# Reading substitutions in a minibinder against an FHA domain-containing protein

The surface this binder covers is built mostly from helices, with aromatic and aliphatic side chains at its centre and charged ones toward either end. It belongs to an FHA domain-containing protein from a Cytophagales bacterium.

Target sequence: MYHDLYQETSRQMKNHAWEEVEIALPDGTLEEKKDWRLYWNRGWSRFHLDRQEEALADMLGALKHTQESKDRATCLTFAGIVGLALGRYEASVNYFMQSLSLEDRAMTRKHLALAYQEQGATEAAERIHQAGLKKYPKDRERLAAYGDFLLDQGRIEEALEIQGQLKGKS

The binder has 69 residues, arranged as an arginine-rich leading loop and two helices joined by an acidic loop.

Starting binder: MARRRRRLTAEERAELAERLEAYGEEKEARAAAVFDRDDDGQDPSELIDQLVEVYADYFDALRRLRRLR

Structure prediction before any mutation:
Amino acid sequence: MYHDLYQETSRQMKNHAWEEVEIALPDGTLEEKKDWRLYWNRGWSRFHLDRQEEALADMLGALKHTQESKDRATCLTFAGIVGLALGRYEASVNYFMQSLSLEDRAMTRKHLALAYQEQGATEAAERIHQAGLKKYPKDRERLAAYGDFLLDQGRIEEALEIQGQLKGKS
Amino acid sequence: MARRRRRLTAEERAELAERLEAYGEEKEARAAAVFDRDDDGQDPSELIDQLVEVYADYFDALRRLRRLR
């Protein structure tokens, strides 16, 4: 028997026991505990069960109970990613923008740019990449994301130049 | 210089598809490594951020692979 519910449901997630996480975390338990981590564990499990609407609701429930900016940013970024899976591009942009205002993470910028790209707003997507690289010009993750964007746009020679930069950095 | 666009060659497409498929196959190993580095859940946000990154990268690779085909 595990000694706390967060640890037990996290172990279940590690073992891909998604339904067991959901069974362990009914609405009444989450409302009583008011612990953002439990909402997150259920939302993550529901995402893997292809229950994207319920996953999004749980991420917003987690956000409601976060207090630290880094935890809020984490919940917002995942809500944005779930929103992309649902085709809710405008809502996802909003979630990603809020997350970036709290923490400027490469992953969040990548997916914000992707949301613009999927809407056909190619210039906006490129500006997001370029703004991140202006702040962190040697960041490998941001360079890789920009290279992938260039490949998607058929700008192959530019993408190869980025790949060359990444090979030169260990 | 003008922003040149071109199509990938058949060989370039094959190489890219192979890399994207390999990246997808690494997903479970990367997720397991994240859980293995989590020392008694001392920083839930850091664990969660790393898991989200692994799966977001995987989903992006799948999206790109579908567009490639």

All structures and outcomes here come from computation, and none was measured in the laboratory. Each mutant is made from the best design so far, called the parent, and substitutions always refer to the binder.

## Phe35Leu+Ile48Val

Phe35, in the first helix, rests on the target's Met13 and Lys14, while Ile48, in the second, meets its Trp36, Trp40 and Thr74. What happens when both shrink?

The modelled interaction gets much weaker, and the starting design remains the parent. The mutant cannot be placed reliably on the target. Lost hydrophobic contact is a plausible cause, but either substitution could be responsible.

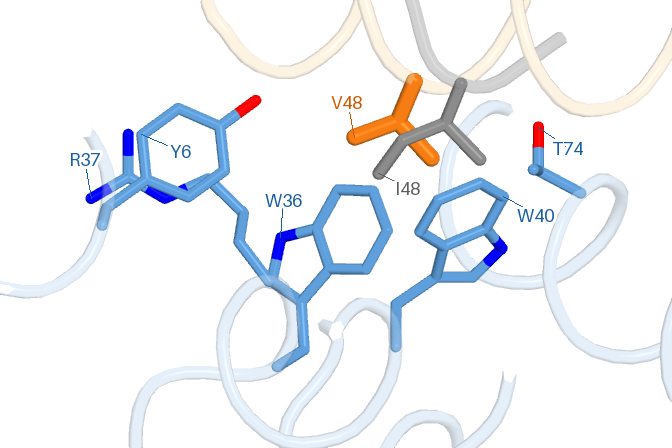
Ile48Val near target Trp36, Trp40 and Thr74, with the old side chain gray, the new one orange and target residues blue. Dashes in these pictures mark polar contacts in a single prediction; some don't hold up in repeat predictions, and the text doesn't count them.

## Asp36Ser+Glu53Leu

Asp36 forms a salt bridge with target Lys14, and Glu53 lies against target Met107, near the like charge of target Glu141. How does the binder fare without these two acids?

The predicted effect is strongly negative, so the parent stays. No dependable complex emerges, and we can only infer that relieving the repulsion fails to offset the lost salt bridge or a poorly suited leucine.

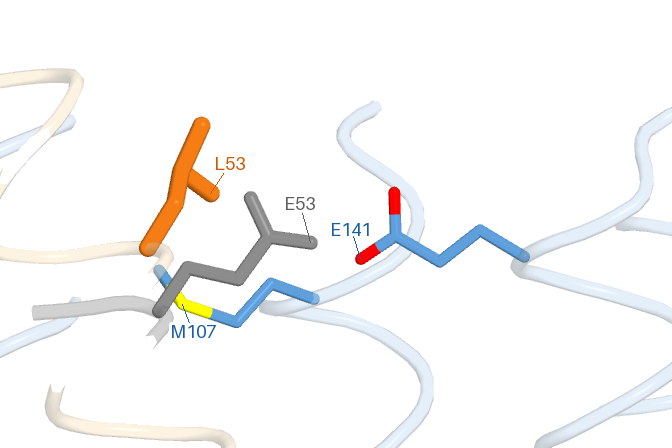
Glu53Leu beside target Met107 and Glu141.

## Leu8Val+Phe59Val

Leu8, in the leading loop, touches target Ile156, and Phe59, in the second helix, touches target Phe47. Can valine stand in for both?

The pair is dropped because the modelled interaction becomes far weaker. The binder's placement is uncertain, but valine may be too short to reach one or both partners.

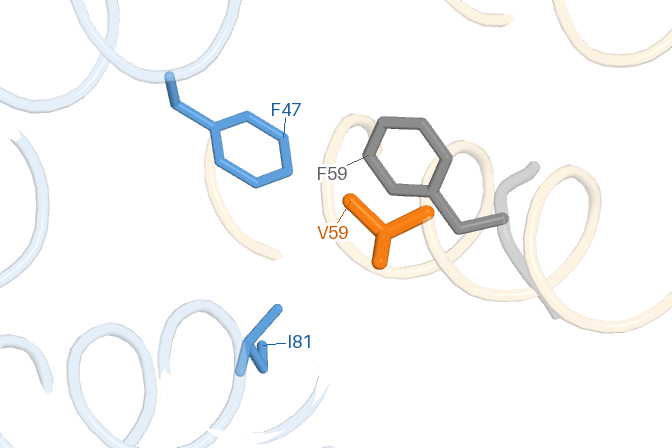
Phe59Val beside target Phe47 and Ile81.

## Ala32Glu+Phe35Leu

In the first helix, Ala32 has no consistent partner, while Phe35 leans on target Met13 and Lys14. What comes of adding an acid and trading the ring for leucine?

The modelled interaction gets stronger, and this mutant becomes the parent. Glu32 grazes target His16, Leu35 brushes target Met13 and Lys14, and binder Val52 gains contact with target Thr74. Such light touches explain little. Since Phe35Leu is tolerated here, suspicion for the earlier loss shifts toward Ile48Val, although Glu32 could be compensating.

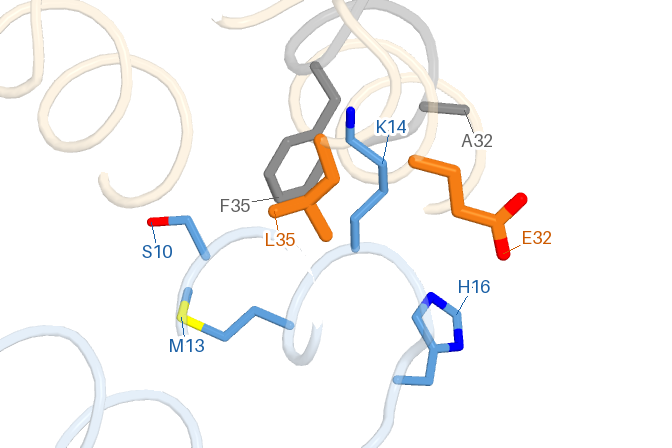
Ala32Glu+Phe35Leu with target Met13, Lys14 and His16.

## Leu8Phe+Leu51Ile

Leu8 sits against target Ile156, and Leu51, in the second helix, against target Trp40 and Trp44. Does shape matter if both stay hydrophobic?

It appears to: the predicted effect is large and negative, and the parent is kept. There is no trustworthy structure to inspect. Isoleucine branches close to the backbone and may fit the tryptophans poorly, or phenylalanine may be too bulky for the loop's site.

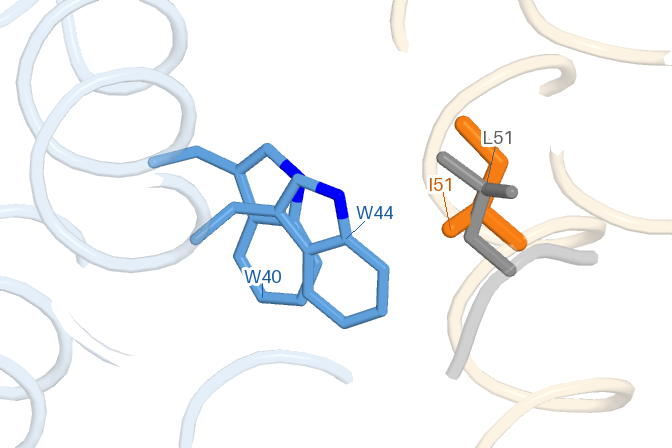
Leu51Ile beside target Trp40 and Trp44.

## Arg3Ala+Asp39Asn

Arg3 pairs with target Glu126 but also lies against the like-charged target Arg155. Asp39, in the connecting loop, has no regular partner. What does neutralizing both do?

It makes the modelled interaction much weaker, and neither change is kept. Ala3 still touches target Arg155, Asn39 skims target Lys14, and binder Arg64 gains a hydrogen bond to the backbone of target Asp148. The lost salt bridge may contribute, though the contacts hardly explain so large a drop.

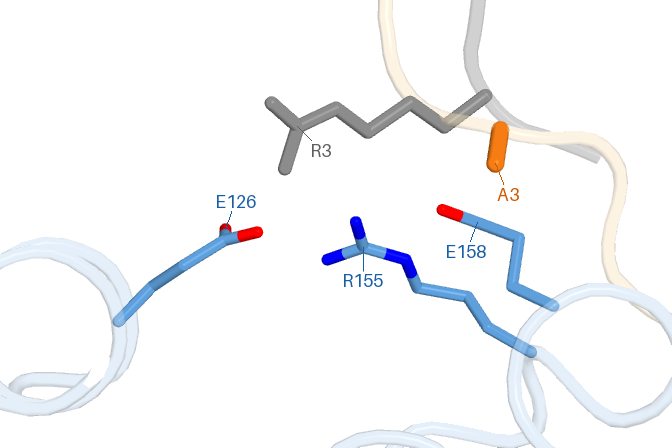
Arg3Ala with target Glu126, Arg155 and Glu158.

## Leu51Val+Ala56Leu

Leu51 contacts target Trp40 and Trp44. Ala56 touches target Ile81 and hydrogen-bonds through its backbone to target His111. What if bulk moves along the second helix from one position to the other?

A strongly negative predicted effect leaves the parent in place. With no reliable arrangement to examine, a gap beside the tryptophans and crowding at position 56 are both reasonable guesses.

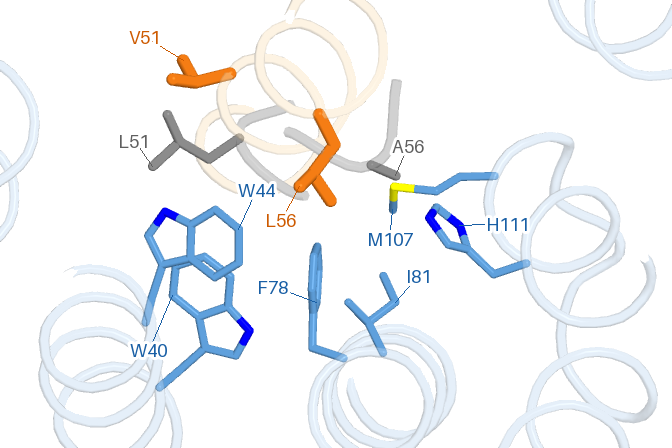
Leu51Val+Ala56Leu among target Trp40, Trp44, Ile81 and His111.

## Asp49Glu+Ala56Gly

Asp49, also in the second helix, has a hydrogen bond to target Thr74 and a salt bridge to target Arg105. Ala56 meets target Ile81 and His111. What follows from lengthening the acid and removing alanine's methyl group?

The predicted effect is positive, and both substitutions enter the parent. Glu49 gives up the hydrogen bond but lies along target Arg105 and keeps the salt bridge, while Gly56 only skims its neighbours. Binder Arg67 settles against target Asp152, and binder Phe59 leaves target Ala85. Glutamate's reach may suit the arginine, or glycine may ease a tight fit despite its usual cost to a helix.

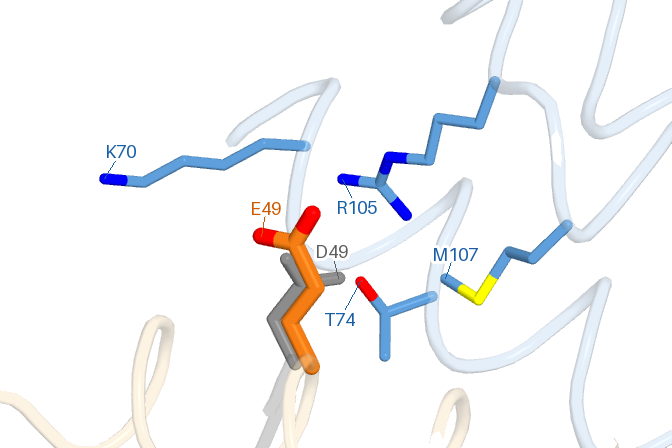
Asp49Glu with target Thr74 and Arg105.

## Leu35Tyr+Asp38Tyr

Leu35 only brushes target Met13 and Lys14, and Asp38, at the end of the first helix, has no lasting contact. What do two tyrosines bring?

The modelled interaction is essentially unchanged, so the parent stays. Tyr35 meets target Lys14 and Trp18 and hydrogen-bonds to target Trp44. Tyr38 rests on target Ser10, while binder Arg67 loses its close fit against target Asp152. The cost of burying polar groups may cancel the added contacts.

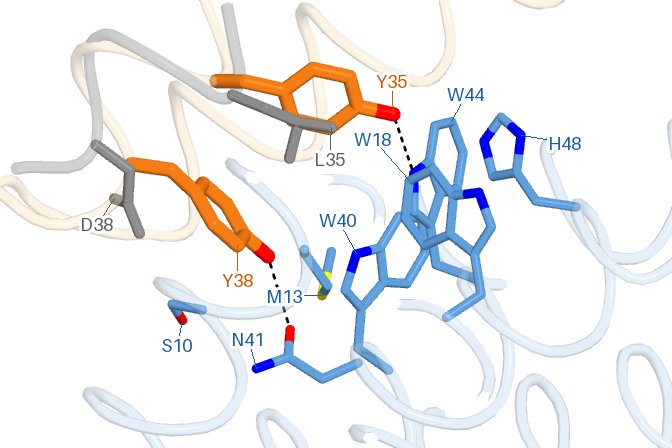
Leu35Tyr+Asp38Tyr with target Ser10, Met13, Trp18 and Trp44.

## Arg5Asn+Asp43Glu

Arg5 hydrogen-bonds to the backbone of target Gln153 and lies along target Arg155. Asp43, in the connecting loop, pairs with target Lys70. How do a shorter donor and a longer acid compare?

They make the modelled interaction weaker and are set aside. Asn5 scarcely reaches target Gln153, and Glu43 has no steady partner. Binder Arg67 trades its fit against target Asp152 for a salt bridge with target Glu118, which apparently does not repay the lost loop contacts.

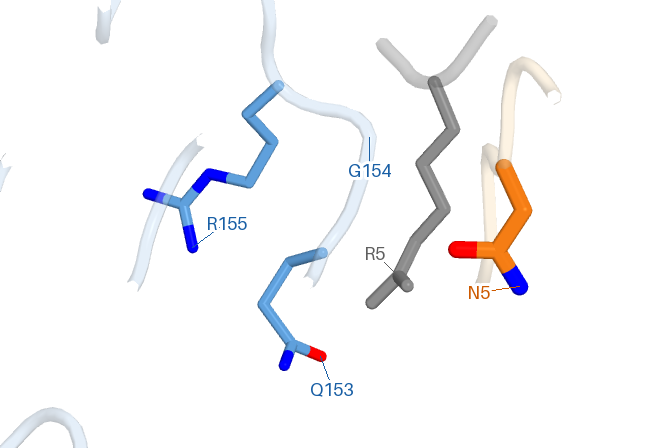
Arg5Asn beside target Gln153, Gly154 and Arg155.

## Arg5Ser+Gly56Leu

Arg5 engages target Gln153 and Arg155, while Gly56 sits just within reach of target Ile81 and His111. What if the first shrinks and the second grows?

The predicted effect is sharply negative, and the parent stands. No convincing complex forms in the model. Both mutants with leucine at 56 behave this way, suggesting limited room there, although each carries another substitution.

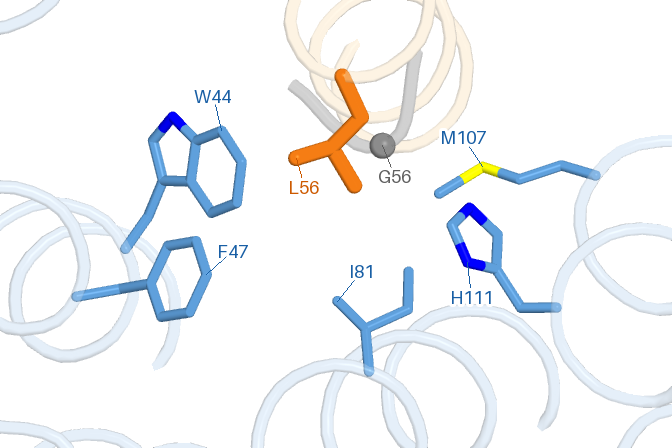
Gly56Leu among target Phe47, Ile81, Met107 and His111.

## Arg5Glu+Glu53Gln

Arg5 bonds to the backbone of target Gln153 beside the positive target Arg155, and Glu53 touches target Met107 near the negative target Glu141. What is the result of undoing both like-charge pairings?

The modelled interaction weakens, so neither substitution is carried forward. Glu5 still touches target Arg155 but loses the backbone bond. Gln53 stays on target Met107 and hydrogen-bonds to target Glu141, while binder Arg67 loses its salt bridge and contact with target Asp152. Glutamate cannot donate to a backbone carbonyl, which may matter more than matching charges.

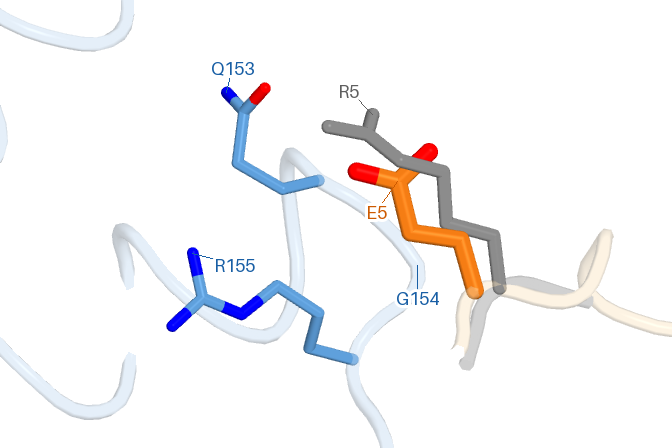
Arg5Glu beside target Gln153, Gly154 and Arg155.

## Pro44Ile+Leu51His

Pro44 starts the second helix against target Tyr6 and Arg37, and Leu51 rests on target Trp44. Can isoleucine and histidine take over?

Here the predicted effect is heavily negative, and the parent is retained. The binder finds no well-defined position. Proline may be shaping the helix start, or polar histidine may suit the aromatic patch less well than leucine.

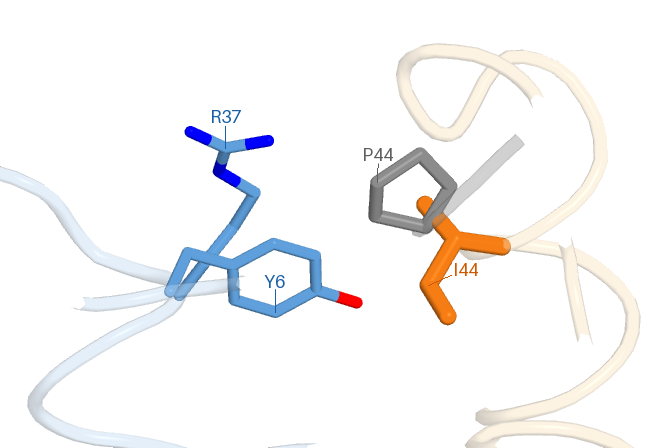
Pro44Ile beside target Tyr6 and Arg37.

## Asp38Met+Glu53Arg

Asp38 still lacks a regular partner, and Glu53 touches target Met107 close to target Glu141. What happens when one acid turns hydrophobic and the other basic?

The modelled interaction grows stronger, giving a new parent. Met38 nestles against target Tyr6 and Met13, and Arg53 keeps the Met107 contact without the repulsion. Binder Leu35 closes on target Met13 and binder Asp39 on target Ser10 and Arg11, though binder Asp43 loses its bridge to target Lys70. Hydrophobic burial, charge relief or both may account for the gain.

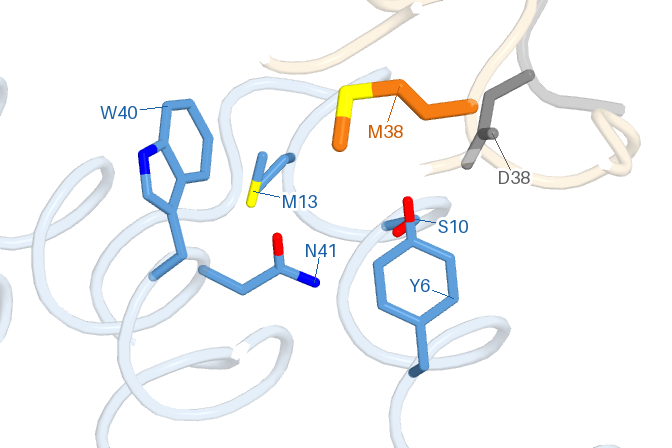
Asp38Met with target Tyr6, Ser10 and Met13.

## Arg6Glu+Asp40Leu

Arg6 shares a backbone hydrogen bond with target Gly154, touches target Ile156 and pairs with target Glu157. Asp40, in the connecting loop, grazes target Gln7. How do a charge reversal and a leucine play out?

The predicted effect is negative, and the parent is unchanged. Glu6 retains only faint contact with target Gly154 and Ile156, Leu40 remains marginal, and binder Leu35 gains target Lys14. Repulsion from target Glu157 probably loosens the leading loop.

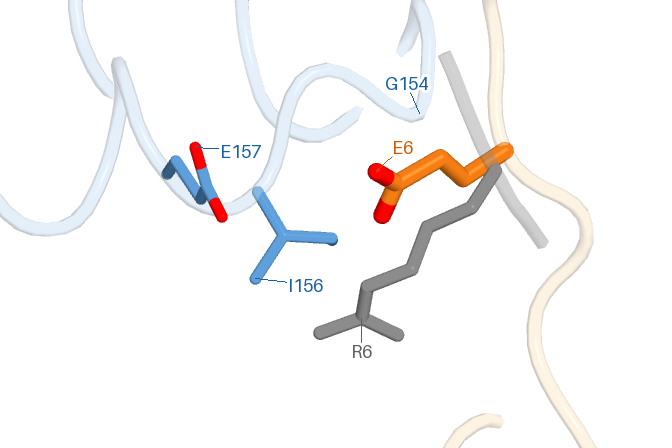
Arg6Glu beside target Gly154, Ile156 and Glu157.

## Leu8Trp+Met38Val

Leu8 contacts target Ile156, and Met38 contacts target Tyr6 and Met13. What does enlarging one and shortening the other do?

The modelled interaction gets weaker, so the pair is discarded. Trp8 finds no stable partner, and Val38 shifts to target Gln7 and Ser10. Binder Arg5 and Arg6 lose their hydrogen bonds to the target backbone, although the first helix gains contacts with target Lys14 and His16. Tryptophan may displace the loop, and valine may lack methionine's reach.

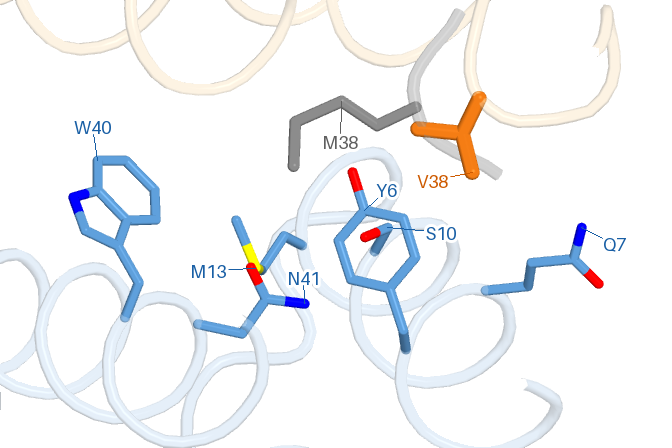
Met38Val with target Tyr6, Gln7, Ser10 and Met13.

## Ala32Glu+Phe35Leu+Asp38Met+Asp49Glu+Glu53Arg+Ala56Gly

The best design overall carries these six substitutions. Its complex is confidently predicted, and its modelled interaction is far stronger than that of the start.

Final binder: MARRRRRLTAEERAELAERLEAYGEEKEARAEAVLDRMDDGQDPSELIEQLVRVYGDYFDALRRLRRLR

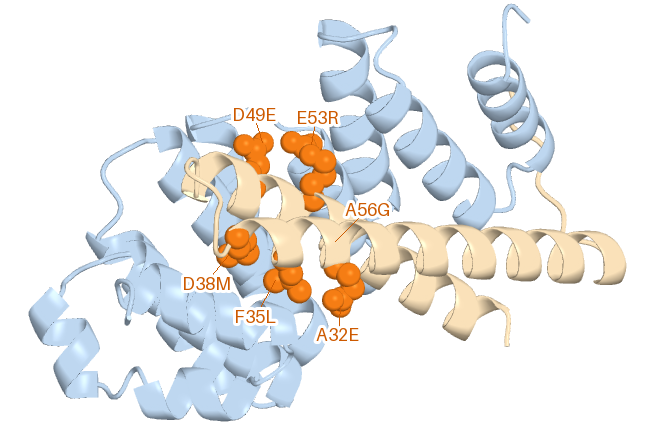
The whole final complex, with the target pale blue, the binder pale orange and side chains that differ from the start as orange spheres.

## What this target wants from a binder

Because substitutions come in pairs, preferences at single positions are inferences. The predictions favor a hydrophobic face on the binder's second helix: Pro44 on target Tyr6, Ile48 and Leu51 across target Trp36, Trp40 and Trp44, and a large side chain at 59. Binder Val52 and Tyr55 complete this face but are untested. Position 56 appears to need a small residue, glycine or alanine.

Around that centre, the favored binder has Glu49 reaching target Arg105, Arg53 on target Met107, Met38 and Leu35 around target Met13, and Glu32 at target His16. Its leading loop keeps Arg3, Arg5 and Arg6 for the target's acids and backbone, with Leu8 against target Ile156.

The predictions argue against shrinking or reshaping the central hydrophobic residues, adding bulk at 56, resizing Leu8 or replacing those loop arginines. Extra contacts alone do not ensure a stronger modelled interaction.